# Minibinder variants against a Symploca helix-turn-helix regulator

The target is a helix-turn-helix transcriptional regulator from an unclassified Symploca.

Target sequence: MMKNDIGVLGQVLTQQVLAQIEQDLTEVEANNPYKRQAKIIRFLREMKRLDQKQLGQLLGVDHSTISRYERLGCNDFKVICRLARIFGISLDVFSV

Starting binder: MKKKLKFKITAFLRPDENGNFVAYAYLEDEEGYSAGSKVDGFIIPKGKLPYNPSSGRESYELELDKKDKKKLEKLTEKKAKEVIKEIEKKLQ

Backbone model:
Amino acid sequence: MMKNDIGVLGQVLTQQVLAQIEQDLTEVEANNPYKRQAKIIRFLREMKRLDQKQLGQLLGVDHSTISRYERLGCNDFKVICRLARIFGISLDVFSV
Amino acid sequence: MKKKLKFKITAFLRPDENGNFVAYAYLEDEEGYSAGSKVDGFIIPKGKLPYNPSSGRESYELELDKKDKKKLEKLTEKKAKEVIKEIEKKLQ
Repeated sequence: MMKNDIGVLGQVLTQQVLAQIEQDLTEVEANNPYKRQAKIIRFLREMKRLDQKQLGQLLGVDHSTISRYERLGCNDFKVICRLARIFGISLDVFSV
Repeated sequence: MKKKLKFKITAFLRPDENGNFVAYAYLEDEEGYSAGSKVDGFIIPKGKLPYNPSSGRESYELELDKKDKKKLEKLTEKKAKEVIKEIEKKLQ
């Protein structure tokens, strides 16, 4: 099993941004894990000032794939790991 | 007693559930980890700014007048200082 090397500062920062995102979720989004995840992806992309085409370039996918993730969520753990690295957050943010 | 947390600080705007734009202070450390919190006291009424959900570009850079831009910068810095203090307290 791979150990998580995120430091204490990284953990504190991640918890801070997650708390802010949780405050912004609607009741429907909070109660649907994939809608929650979709909203988190969009929030973090906008926070990083990336449009969907730019995020797609970082992941090697088309912008339409990003649009789908931001509406429906993502089932692919490898993509979720890459998103966590791109956004500078812990995988815990994406827990389903 | 030196505490040298260095953050890149920016702002971004998003609509709330009522369609009004609210601002967030975004802090990024040197390793790329991020923190952020909603800026207090900054609201742009519904319909005053365009919002395209496929875009991540901040509409305030294109459509905010100078007064609102300066207000946003001031309030963002204030919120960022509050977030930094909170982070430093948790690290002691």

Every structure and outcome here comes from a computational prediction, and none has been measured in an experiment.

1. Q: What does Leu27Ile do in the binder's second strand? A: It ranks better and becomes the best design so far. Neither side chain keeps a steady hold on the target. Elsewhere, binder Asp29 and Tyr33 gain contacts with target Leu9 and Ile89, respectively, while binder Ser37 loses its hydrogen bond to target Gln20. The benefit may be indirect, since isoleucine's branched side chain suits strands.

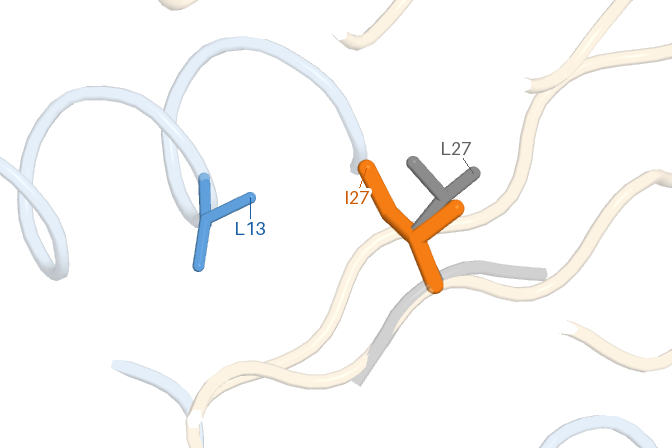
Leu27Ile beside target Leu13, with the old side chain in gray, the new one in orange and the target in blue. Each close-up shows one of several predicted models, with close polar atoms joined by dashes; the discussion ignores those that don't recur across predictions.

2. Q: What about Ile27Ser at the same position? A: The variant is predicted to bind far worse and is dropped. It cannot be placed reliably on the target. Since Ile27 has no lasting target contact, small, polar serine may be removing hydrophobic support from the binder's own fold.

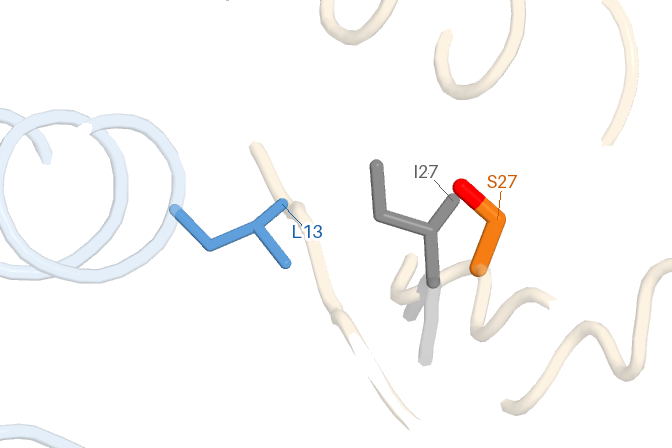
Ile27Ser laid onto the earlier design's pose, with target Leu13.

3. Q: How does Ser37Tyr fare in the third strand? A: It ranks far worse, so serine stays. Ser37 only grazes target Gln16 and Gln20, and with tyrosine the binding arrangement becomes uncertain. There may be too little room for a ring against this target helix.

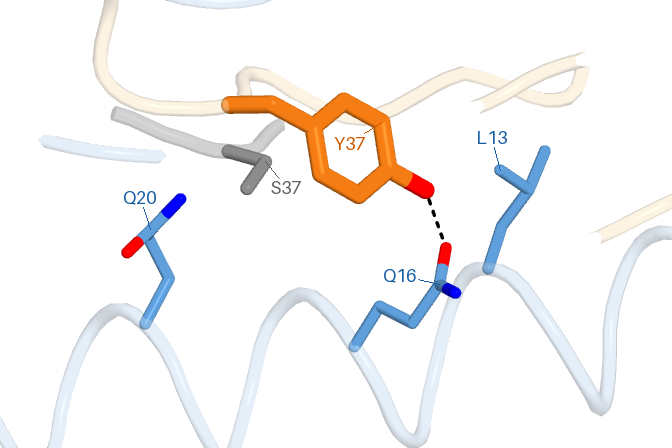
Ser37Tyr with target Leu13, Gln16 and Gln20.

4. Q: What happens with Tyr33Asn, also in the third strand? A: A far weaker binder is expected, and the change is set aside. Tyr33 rests against target Gly10, Gly88 and Ile89, whereas the variant has no dependable placement. Losing the ring's broad surface seems costly in this particular design.

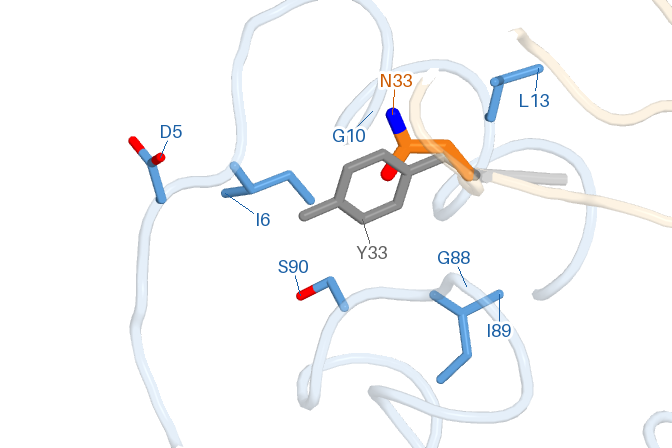
Tyr33Asn overlaid on the earlier pose, with target residues including Gly10, Gly88 and Ile89.

5. Q: What is the effect of Glu61Leu in the first helix? A: It ranks worse, and glutamate is retained. Glu61 forms a salt bridge with target Arg49, while uncharged leucine finds no steady partner. Hydrogen bonds from binder Ala11 to target Arg49 and binder Tyr26 to target Lys48 also disappear, as does binder Arg14's packing against target Glu46. The cost may therefore go beyond the salt bridge.

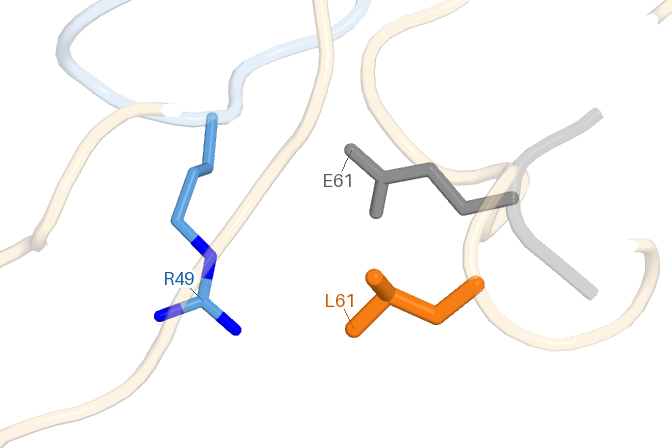
Glu61Leu with target Arg49.

6. Q: Where does Glu28His, in the second strand, rank? A: Far worse than the best design so far, which stands. Glu28 pairs with the positive charge of target Lys48, and the histidine variant yields no trustworthy complex. Histidine is mostly neutral, so it is probably a poor substitute in that salt bridge.

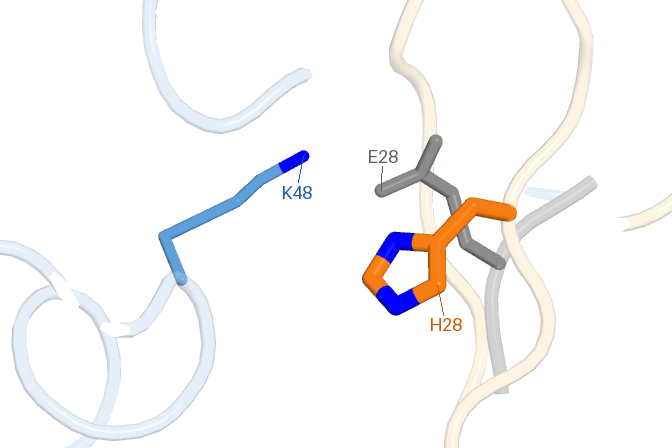
Glu28His with target Lys48.

7. Q: What does Tyr33Leu do in the third strand? A: It is predicted to bind far worse and is not kept. Tyrosine's contacts with target Gly10, Gly88 and Ile89 give way to an uncertain docking. In this background, hydrophobic character alone apparently cannot replace the ring.

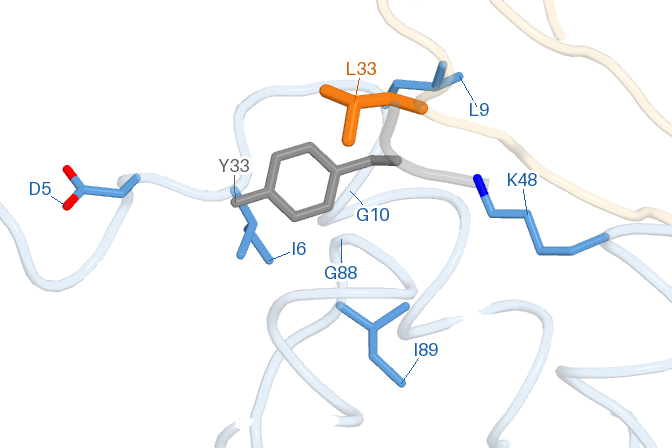
Tyr33Leu with target residues including Ile6, Gly10, Gly88 and Ile89.

8. Q: How does the second strand respond to Tyr26Ala? A: The variant is expected to be a stronger binder and is carried forward. Tyr26 lies against target Met47 and Lys48 and hydrogen bonds to the lysine, while alanine keeps only the Met47 contact. Binder Ser34 now also meets target Met47, and binder Ile87 reaches target Gln16. A smaller side chain may let the surrounding surfaces settle together.

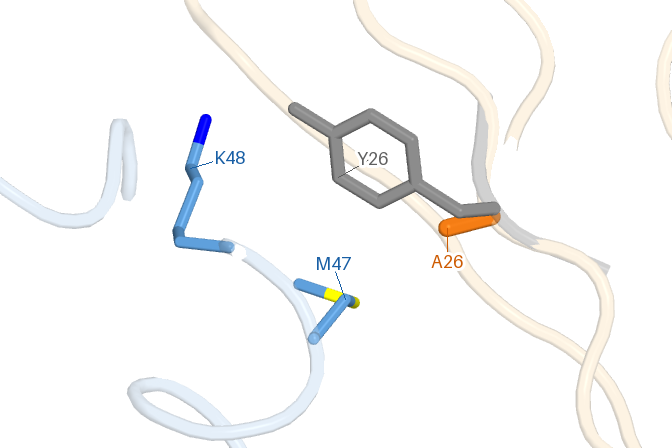
Tyr26Ala with target Met47 and Lys48.

9. Q: What comes of Arg57Tyr in a binder loop? A: The ranking is about the same, so arginine remains. Both side chains lean on target Arg49. Removing a positive charge beside another might seem helpful, but the shared packing may matter more here.

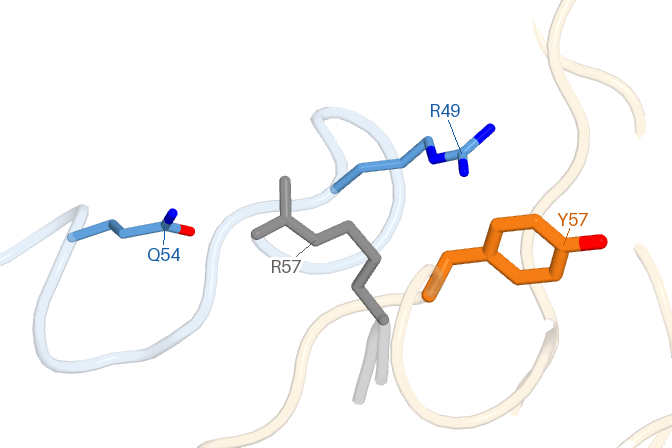
Arg57Tyr with target Arg49 and Gln54.

10. Q: What about Gly32Asp in the third strand? A: It ranks far worse and is discarded. Gly32 hydrogen bonds through its backbone to target Lys48, and the variant has no well-defined position on the target. Aspartate might disturb the strand or repel the binder's nearby acidic residues, but the contacts do not settle the cause.

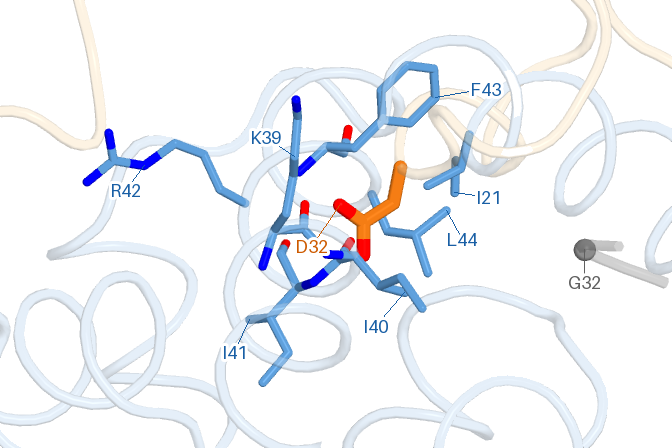
Gly32Asp laid onto the earlier pose, with target Ile21 and Lys39 through Leu44.

11. Q: How does Phe12Leu fare in the first strand? A: Predicted binding is far worse, so phenylalanine stays. Its ring sits against target Phe43, Glu46 and Met47, and no reliable complex emerges with leucine. This largely hydrophobic patch probably needs the larger, flatter side chain.

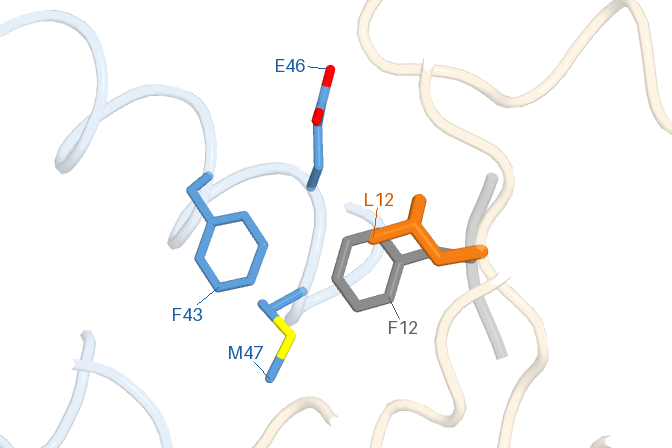
Phe12Leu with target Phe43, Glu46 and Met47.

12. Q: What does Tyr33Asn do now that the binder carries Ala26? A: It ranks about level with the best design so far and is not adopted. Tyrosine here touches target Ile6, Gly10, Leu13, Gly88 and Ile89. Asparagine keeps only Gly10, while binder Val83 gains contact with target Gln16. Only Tyr26Ala separates this from step 4, suggesting that it makes the ring at binder position 33 dispensable.

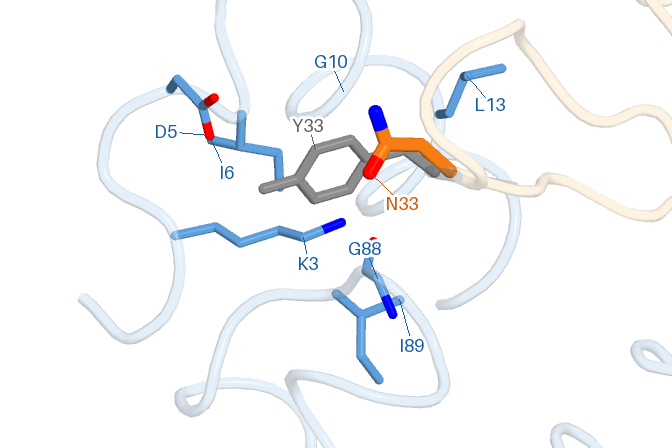
Tyr33Asn with target residues including Ile6, Gly10, Leu13, Gly88 and Ile89.

13. Q: What follows from Leu5Phe + Glu61Asn, in a loop and the first helix? A: Predicted binding is essentially unchanged, and neither change is kept. Phenylalanine covers target Leu9, as leucine does. Asn61 gives up the salt bridge and merely brushes target Arg49, and binder Tyr51 loses its hydrogen bond to target Glu46. Either asparagine is better tolerated than the leucine of step 5, or phenylalanine offsets a loss; the pair cannot tell us which.

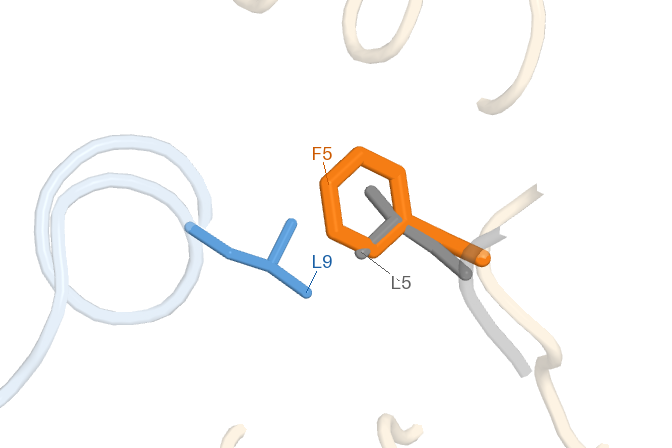
Leu5Phe with target Leu9.

14. Q: How does Gly32Gln + Tyr33Lys play out in the third strand? A: The pair is predicted to bind better and joins the best design so far. Gln32 preserves the backbone hydrogen bond to target Lys48, so glycine is not required. Lys33 retains only target Gly10 and Gly88 from tyrosine's contacts. Binder Ser55 gains a backbone hydrogen bond to target Arg45, and binder Val83 meets target Gln16, while binder Ala26 and Asp29 lose touch with target Met47 and Leu13, respectively. These trades do not clearly explain the gain, and neither change can be credited alone.

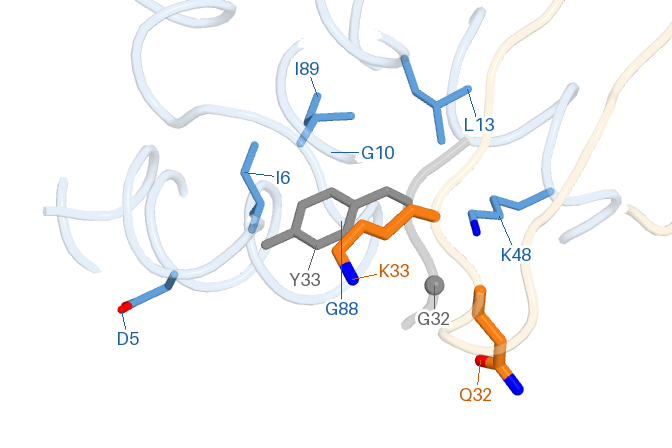
Gly32Gln + Tyr33Lys with target residues including Gly10, Lys48 and Gly88.

15. Q: What does Ser55Tyr + Gly56Pro do in the loop before the first helix? A: The variant ranks far worse and is left behind. Ser55 and Gly56 make backbone hydrogen bonds with target Arg45 and Leu50, respectively, and the altered binder cannot be positioned with confidence. Proline restricts the backbone and lacks an amide hydrogen, which could disrupt this pairing, though tyrosine's bulk may also contribute.

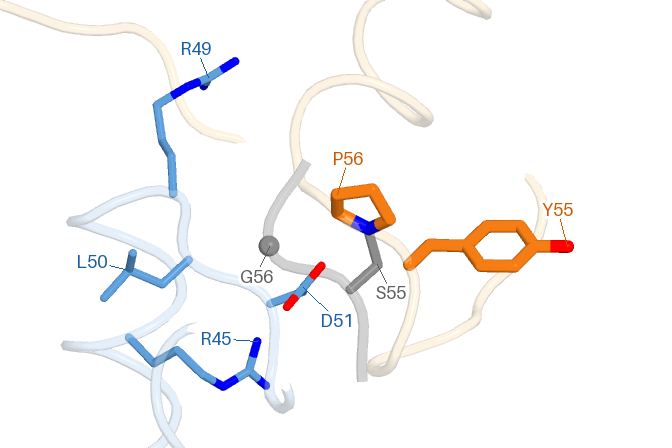
Ser55Tyr + Gly56Pro overlaid on the earlier pose, with target Arg45, Arg49, Leu50 and Asp51.

16. Q: What happens with Phe7Met + Gly56Lys, in separate loops? A: This is expected to be a far weaker binder, so both changes are dropped. Phe7 nestles against target Leu13 and Gly56 pairs with the backbone of target Leu50, but the variant's contacts are too uncertain to read. The lost ring, a less flexible loop or added positive charge near target Arg45 and Arg49 could each be responsible.

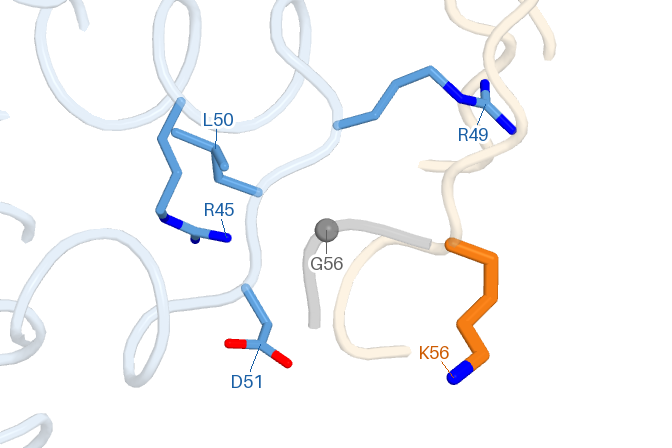
Gly56Lys laid onto the earlier pose, with target Arg45, Arg49, Leu50 and Asp51.

The best design overall comes from step 14. It carries Tyr26Ala + Leu27Ile + Gly32Gln + Tyr33Lys, ranks far better than the start and has a confidently predicted interface.

Final binder: MKKKLKFKITAFLRPDENGNFVAYAAIEDEEQKSAGSKVDGFIIPKGKLPYNPSSGRESYELELDKKDKKKLEKLTEKKAKEVIKEIEKKLQ

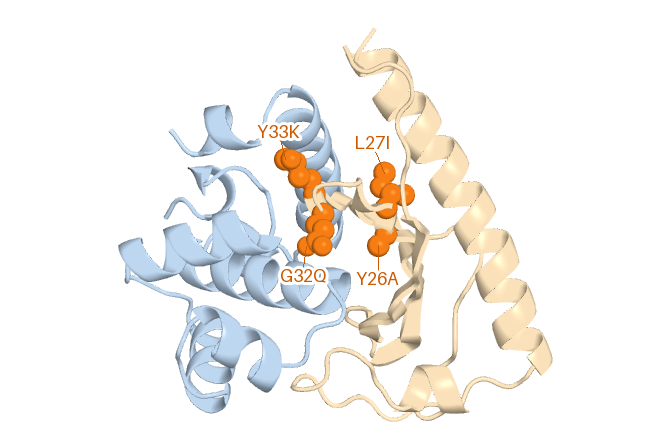
The whole final complex, with the target in pale blue, the binder in pale orange and side chains that differ from the start as orange spheres.

What does this target want from a binder? The predictions favor covering its hydrophobic patches and pairing with nearby charges. Aromatic binder Phe12 covers target Phe43 and Met47, while binder Leu5, Phe7, Ile87 and Leu91 line the target helix bearing Leu9, Val12 and Leu13. Acidic binder Glu28 and Glu61 meet target Lys48 and Arg49, with the clearer case for Glu28. Binder Arg14 pairs with target Glu46, though no step tests it.

The predictions also favor small residues at binder positions 26 and 37, isoleucine at 27, and a Ser55 and Gly56 loop that can hydrogen bond through its backbone. Binder position 33 depends on context: tyrosine is preferred alongside Tyr26, but lysine does well with Ala26 and Gln32. The binder changes to avoid are serine at 27, tyrosine at 37, histidine at 28, aspartate at 32, leucine at 12 or 61, and either tested pair that replaces Gly56.